# Design review: a minibinder for PTS lactose/cellobiose transporter subunit IIA

The target was the PTS lactose/cellobiose transporter subunit IIA from Entomospira.

Target sequence: MSEELNLEEAIFTIIASAGEARGKVFEAMSLAEAGKIGEAKARYAEADTELHAAHKIQTGFIQQESGGNPVEISMLFLHAQDHLMTAISEKALTEKIINLHAKVADLDARLRALEGK

Starting binder: SRRAVRRLERTLKRAEDRHDEFVDDLENFDSDDGSERAMKSFKVSQAFQIIVGLLALERAVRKGTITADRLNAYLDIAEGQLAAL

Predicted structure:
Amino acid sequence: MSEELNLEEAIFTIIASAGEARGKVFEAMSLAEAGKIGEAKARYAEADTELHAAHKIQTGFIQQESGGNPVEISMLFLHAQDHLMTAISEKALTEKIINLHAKVADLDARLRALEGK
Amino acid sequence: SRRAVRRLERTLKRAEDRHDEFVDDLENFDSDDGSERAMKSFKVSQAFQIIVGLLALERAVRKGTITADRLNAYLDIAEGQLAAL
């Protein structure tokens, strides 16, 4: 069972987990740019795990509010939610970027073959 | 404890200094290398998010809702993230 986090610890945890996911996403993009598509996909999958943890915390607050116990809204809380949504959006775009680089790597290999070496 | 709170204050100062360094680095970047600019922008954003997380921990300290052990564990995470930038 997970320990119940107070609001400030939840804010920190959302920010930290989303930041970790963003770091892995940027590493995945760098690997894809270098043509290391398999490594890029592996790093991308690690980012997904980090975001699940943060999203579960966010979902818990939504469920708490619907149950009649509204969460204190602060700028720190809103910022954490905004950062999480940004990280989710960046991850979704990164998947498409990795796929694009995979196509570029394939086309480059085919062009080199046509050029005779 | 007071030692953990002083560590938080030092970590926050270090994160603020790193953020300022990254902002200066981005502002002085005068190349058309879009990939390099994106990496510099990423570092600014990440340092800022670390600062916000540390401010949340400061609020927990002021409220008296966090133990020294938990605070130190969170600071380990924040310091590791800052060092990776």
């Amino acid at each position: 069972m997970s320990e119940e986090l107070n609001l400030e610890e939840a804010i920190f945890t959302i920010i930290a987990s989303a930041g970790e996911a963003r770091g892995k996403v940027f590493e995945a993009m760098s690997l894809a740019e270098a043509g290391k598509i398999g490594e890029a996909k592996a790093r991308y999958a690690e980012a997904d795990t980090e975001l699940h943890a943060a999203h579960k915390i966010q979902t818990g607050f939504i469920q708490q509010e619907s149950g009649g116990n509204p969460v204190e809204i602060s700028m720190l809380f809103l910022h954490a939610q905004d950062h999480l949504m940004t990280a989710i959006s960046e991850k979704a775009l990164t998947e498409k970027i990795i796929n694009l680089h995979a196509k570029v790597a394939d086309l480059d290999a085919r062009l080199r073959a046509l050029e005779g070496k | 404890s007071r030692r953990a709170v002083r560590r938080l204050e030092r970590t926050l100062k270090r994160a603020e200094d790193r953020h300022d360094e990254f902002v200066d680095d981005l502002e002085n970047f005068d190349s058309d290398d879009g990939s390099e600019r994106a990496m510099k922008s990423f570092k600014v954003s990440q340092a800022f998010q670390i600062i916000v997380g540390l401010l949340a921990l400061e609020r927990a300290v002021r409220k008296g809702t966090i133990t020294a052990d938990r605070l130190n564990a969170y600071l380990d995470i924040a310091e590791g993230q800052l060092a990776a930038l």

All structures and outcomes here were computed, and none was checked by experiment.

## Round 1: D24->A and Q49->S

In the starting binder, D24 had no stable target contact, while Q49 hydrogen-bonded to target H79 and lay against both H79 and H83. Swapping them for alanine and serine was predicted to boost binding, and this became the template, the base for further swaps. S49 touched and hydrogen-bonded to target H83, binder Q46 settled against target G19, and A24 stayed unengaged. A smaller side chain may have fitted better beside the histidines, though neither swap was tested alone.

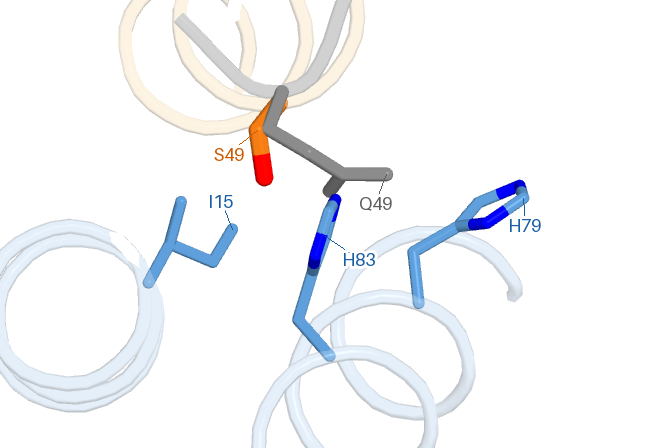
Q49->S with target I15, H79 and H83, showing the old side chain in gray, the new in orange and target residues in blue. The close-ups each come from a single predicted structure, whose polar contacts are dashed; the discussion ignores those that don't recur across predictions.

## Round 2: S45->G and I66->N

Binder S45 hydrogen-bonded to target R22, and loop residue I66 rested on target E9. The variant was far inferior by the score. Neither replacement held a contact, and glycine may also have loosened helix 2, the binder's main contact helix.

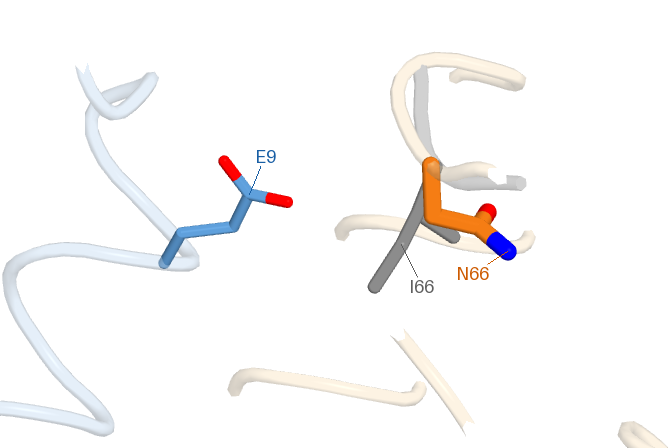
I66->N beside target E9.

## Round 3: S49->W and T65->L

The template's S49 engaged target H83, while T65 hydrogen-bonded to target N6 through backbone and side chain. These swaps were predicted to diminish binding. W49 touched both target histidines and bonded to H83, but binder F48 and V52 lost target H79, suggesting crowding by the large ring. L65, lacking a hydroxyl, kept only the backbone bond.

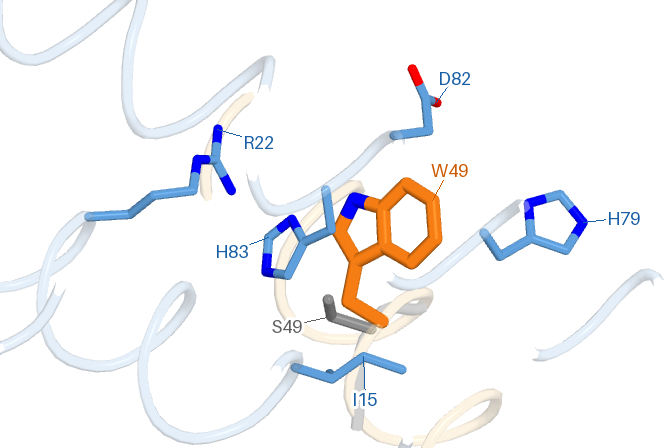
S49->W among target I15, R22, H79, D82 and H83.

## Round 4: S45->D and A56->R

Charged residues replaced S45, the partner of target R22, and A56, which sat against target I11. Predicted binding diminished sharply, and the binder could not be placed reliably. Arginine may have been too large for the alanine's space, although the aspartate could also have contributed.

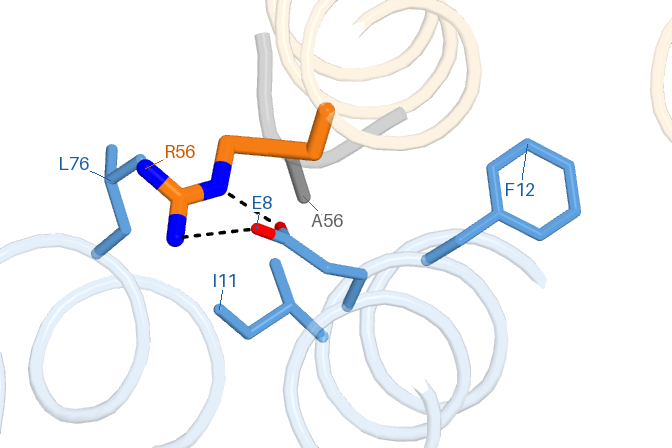
A56->R with target E8, I11, F12 and L76.

## Round 5: K13->R and F42->Y

K13 in helix 1 made no lasting target contact, whereas F42 in helix 2 covered target R22, G23 and F26. The pair proved superior by the score and joined the template. Y42 covered the same patch, and R13 remained unengaged. Binder Q46 gained contact with target R22 and a hydrogen bond to H83, while binder S49 reached target H79. The helix may have seated more closely.

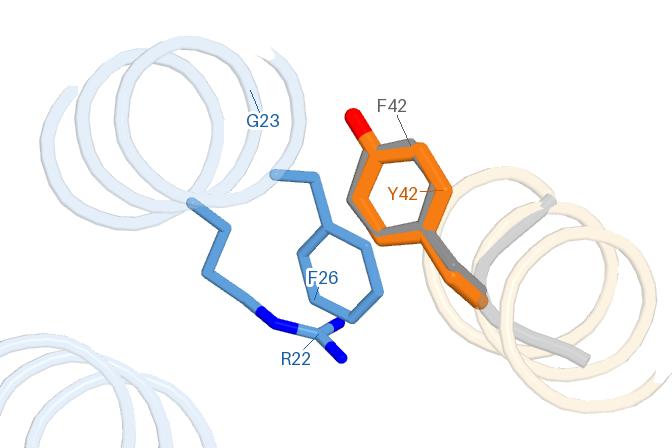
F42->Y against target R22, G23 and F26.

## Round 6: Y42->F and R59->L

This round restored phenylalanine over target R22, G23 and F26 and replaced R59, which formed a salt bridge with target E8. The result was inferior by the score. L59 still touched E8 but could not pair with its charge. F42 kept its patch, yet binder Q46 lost its recently gained contacts, hinting that tyrosine had supported them. Either loss could have mattered.

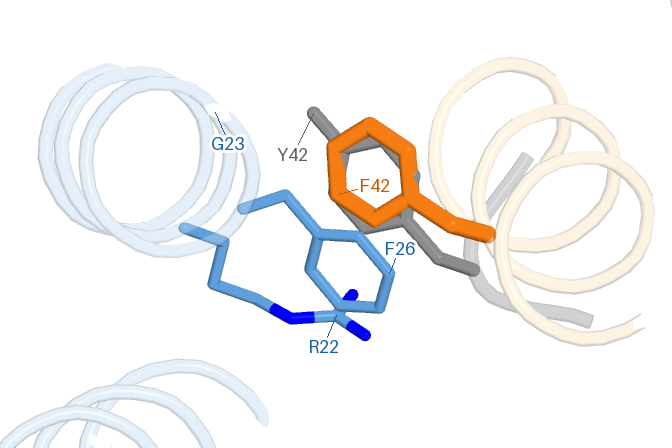
Y42->F against target R22, G23 and F26.

## Round 7: I51->V and Y74->K

Binder I51 had no regular target partner; Y74 in helix 3 lay on target E9 and F12 and hydrogen-bonded to E9. Predicted binding was essentially unchanged, so the template stayed. V51 remained unengaged, while K74 touched both target residues and formed a salt bridge with E9, plausibly compensating for the lost hydrogen bond.

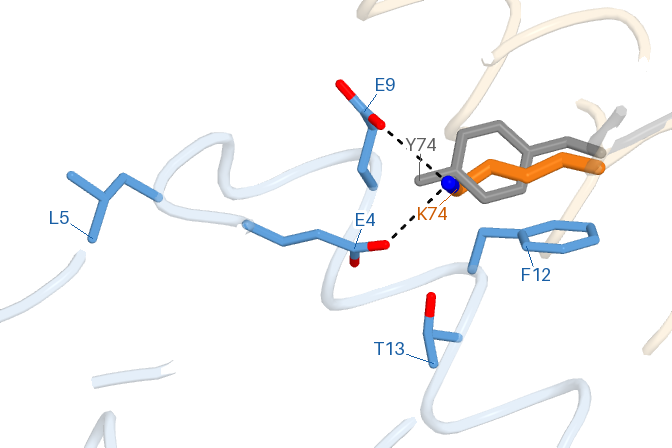
Y74->K with target E4, L5, E9, F12 and T13.

## Round 8: L55->V and L57->Y

Binder L55 grazed target L76, and L57 pressed against target F12. The swaps left the design far inferior by the score, with no dependable bound arrangement. Tyrosine may have overfilled the space beside F12, and valine is less suited to helices than leucine.

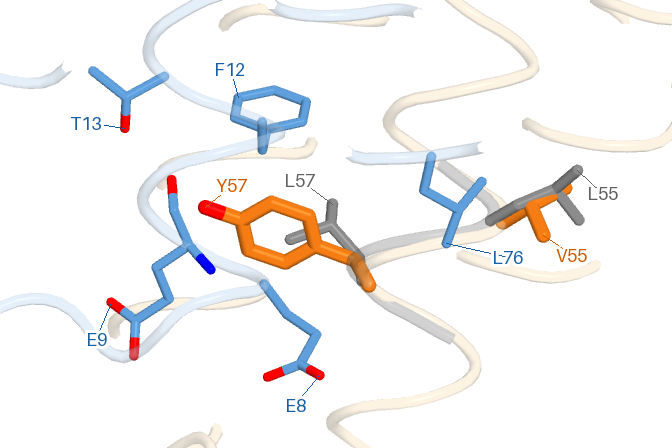
L57->Y and L55->V overlaid on the template's pose, with target E8, E9, F12, T13 and L76.

## Round 9: T65->S and I66->K

In the binder's loop, T65 bonded to target N6 and I66 touched target E9. The variant was about level by the score and was not kept. S65 only brushed N6 and K66 held no contact, but binder T67 picked up hydrogen bonds to both N6 and E9, apparently offsetting the losses.

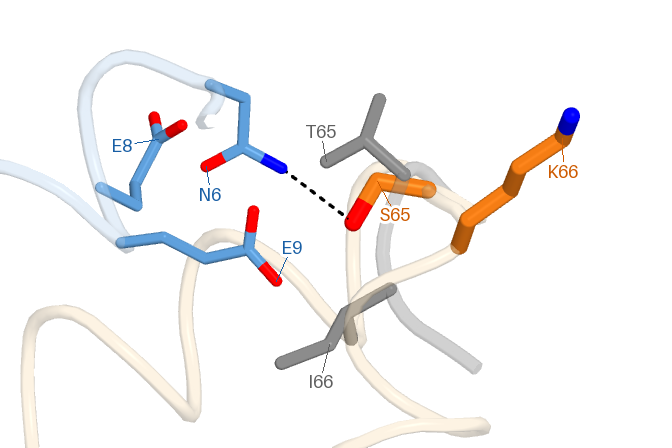
T65->S and I66->K near target N6, E8 and E9.

## Round 10: L26->Y and Q46->N

L26 in helix 1 lacked a stable target contact. Q46 leaned on target R22 and hydrogen-bonded to H83 and the backbone of G19. Together the swaps were predicted to boost binding, and both entered the template. N46 kept both bonds but left R22, and Y26 found no partner. A shorter amide might hold those bonds with less loss of flexibility, but the contacts alone did not explain the gain.

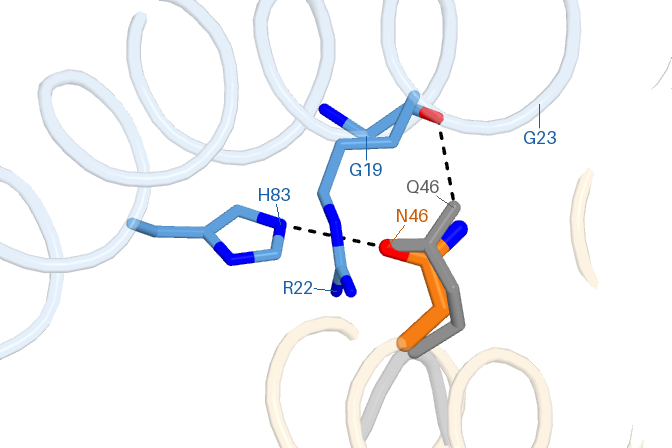
Q46->N with target G19, R22, G23 and H83.

## Round 11: F48->W and K63->I

Binder F48 rested on target H79, and K63 formed a salt bridge with target E8. Predicted binding hardly moved, and the template was retained. W48 and I63 only skimmed those partners. The original contacts may have been dispensable, with binder R59 still available to pair with E8.

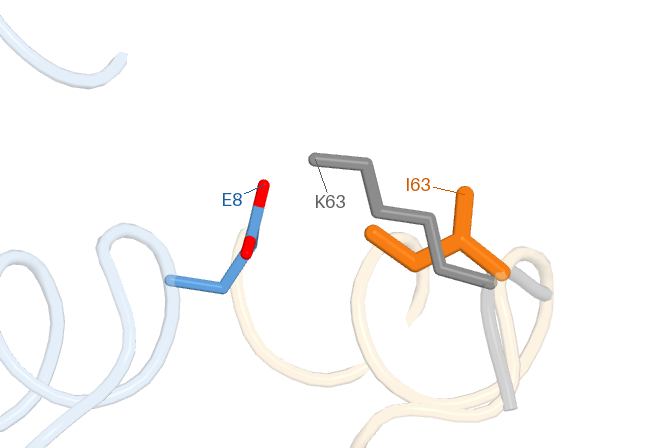
K63->I beside target E8.

## Round 12: G53->I and R70->K

Binder G53 lightly touched target F12 and I15, while R70 paired with the charge of target E9. This variant was far inferior by the score. No trustworthy complex emerged, perhaps because a branched side chain in place of glycine held helix 2 off the target. The lysine's share could not be separated.

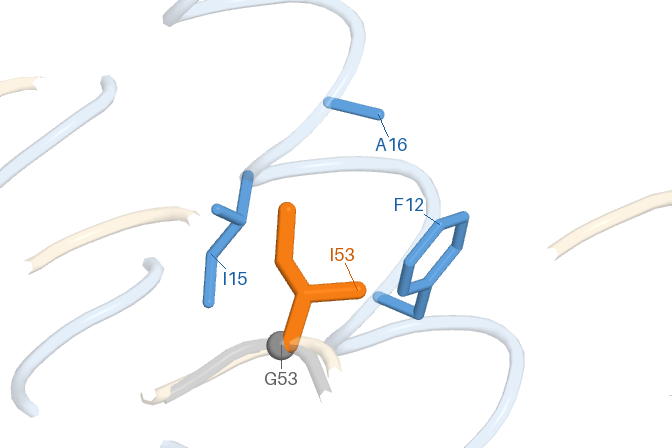
G53->I overlaid on the template's pose, with target F12, I15 and A16.

## Round 13: N46->V and R59->K

Binder N46 linked target G19 and H83, and R59 paired with target E8. The swaps were predicted to diminish binding greatly. K59 preserved the salt bridge, whereas V46 lost both hydrogen bonds and merely grazed target R22. Removing the amide was therefore the likelier cause.

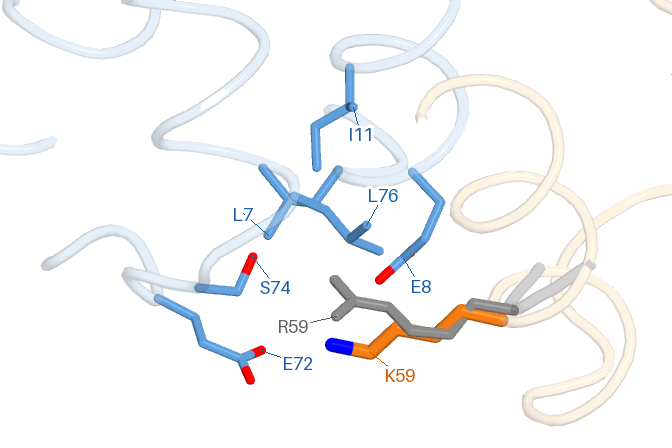
R59->K with target L7, E8, I11, E72, S74 and L76.

## Round 14: L55->I and Y74->L

Binder L55 just reached target L76, and Y74 engaged target E9 and F12. The score showed little difference, leaving the template in place. I55 sat more firmly on L76, while L74 kept F12 but lost E9. Either these changes balanced, or covering F12 was the main job of position 74.

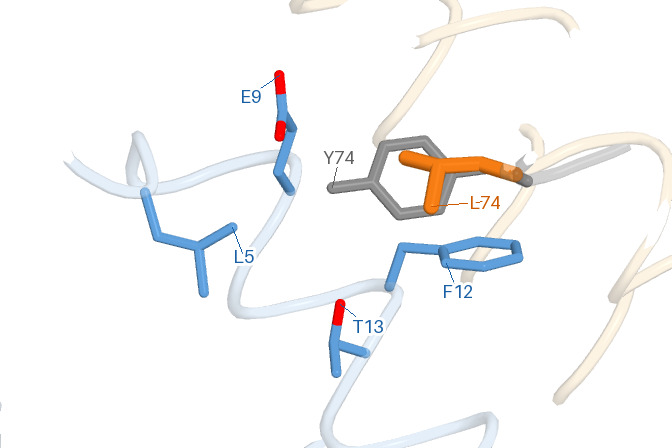
Y74->L with target L5, E9, F12 and T13.

## Round 15: A38->G and V52->K

Binder A38 skimmed target F26, while V52 nestled among target I15, L76 and H79. Predicted binding was greatly diminished. G38 still skimmed F26. K52 hydrogen-bonded to H79 but left I15 and L76, and binder F48 and S49 no longer lay against H79. A long, charged side chain probably suited this largely nonpolar site poorly, and glycine may have weakened the helix.

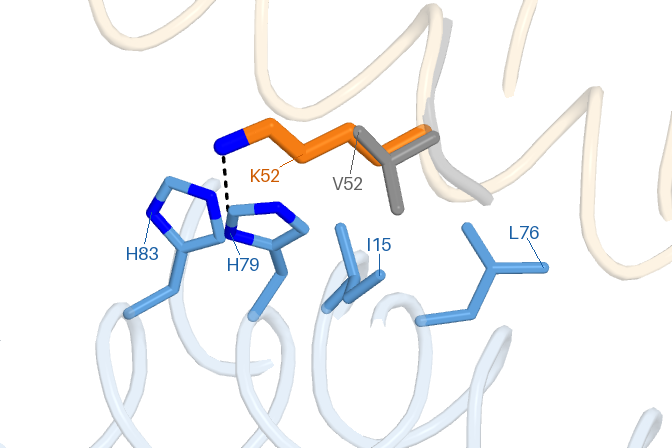
V52->K among target I15, L76, H79 and H83.

## Round 16: T65->I and A78->L

Binder T65 hydrogen-bonded to target N6, and A78 in helix 3 sat against target F12. By the score, the pair was far inferior. I65 touched N6 but kept only the backbone bond, and L78 still met F12. Elsewhere, binder L55 gained contact with target L76, while binder N46 lost its bond to target G19. Extra bulk at 78 may have tilted the binder, though the lost hydroxyl at 65 could also have counted.

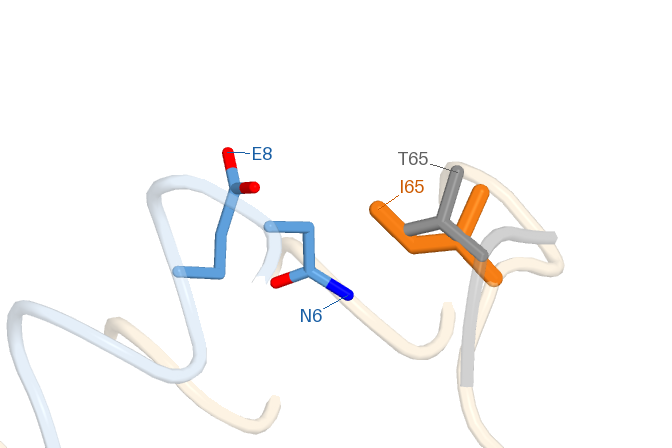
T65->I near target N6 and E8.

## The final design: K13->R, D24->A, L26->Y, F42->Y, Q46->N and Q49->S

The template from round 10 was the best overall, far superior to the start by the score and with a confidently predicted interface.

Final binder: SRRAVRRLERTLRRAEDRHDEFVADYENFDSDDGSERAMKSYKVSNAFSIIVGLLALERAVRKGTITADRLNAYLDIAEGQLAAL

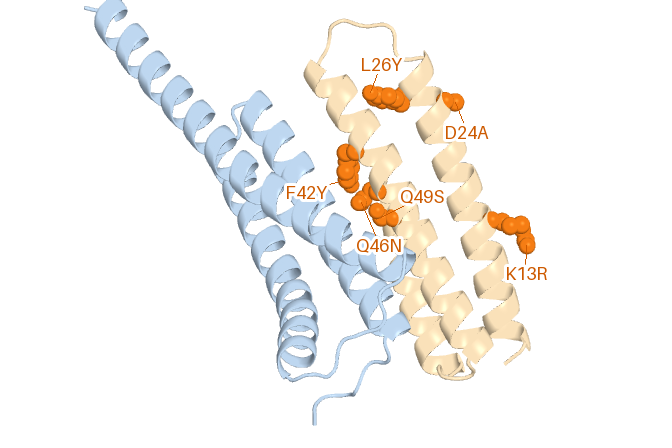
The final complex, with the target in pale blue, the binder in pale orange and side chains changed from the start as orange spheres.

## What the predictions favored

Binder helix 2 carried most of the interface. The predictions favored an aromatic residue at 42, tyrosine in the best design, over target R22, G23 and F26. Short polar residues followed: S45 for target R22, N46 for target G19 and H83, and S49 for target H79 and H83. Further along, compact nonpolar V52 met target I15, L76 and H79, and a positive charge at 59 faced target E8.

Around target I11 and F12, the preferred binder kept G53, A56 and A78 small, with L57, Y74 and I77 covering F12. Its loop and R70 engaged target N6 and E9. Binder positions 48, 51, 63 and 74 tolerated the alternatives tried.

Because swaps came in pairs, individual cautions remain inferences. The predictions argued against bulk at binder positions 49, 53, 56, 57 and 78, charge at 52, glycine swaps in helix 2, and loss of the polar groups at 45, 46, 59 and 65.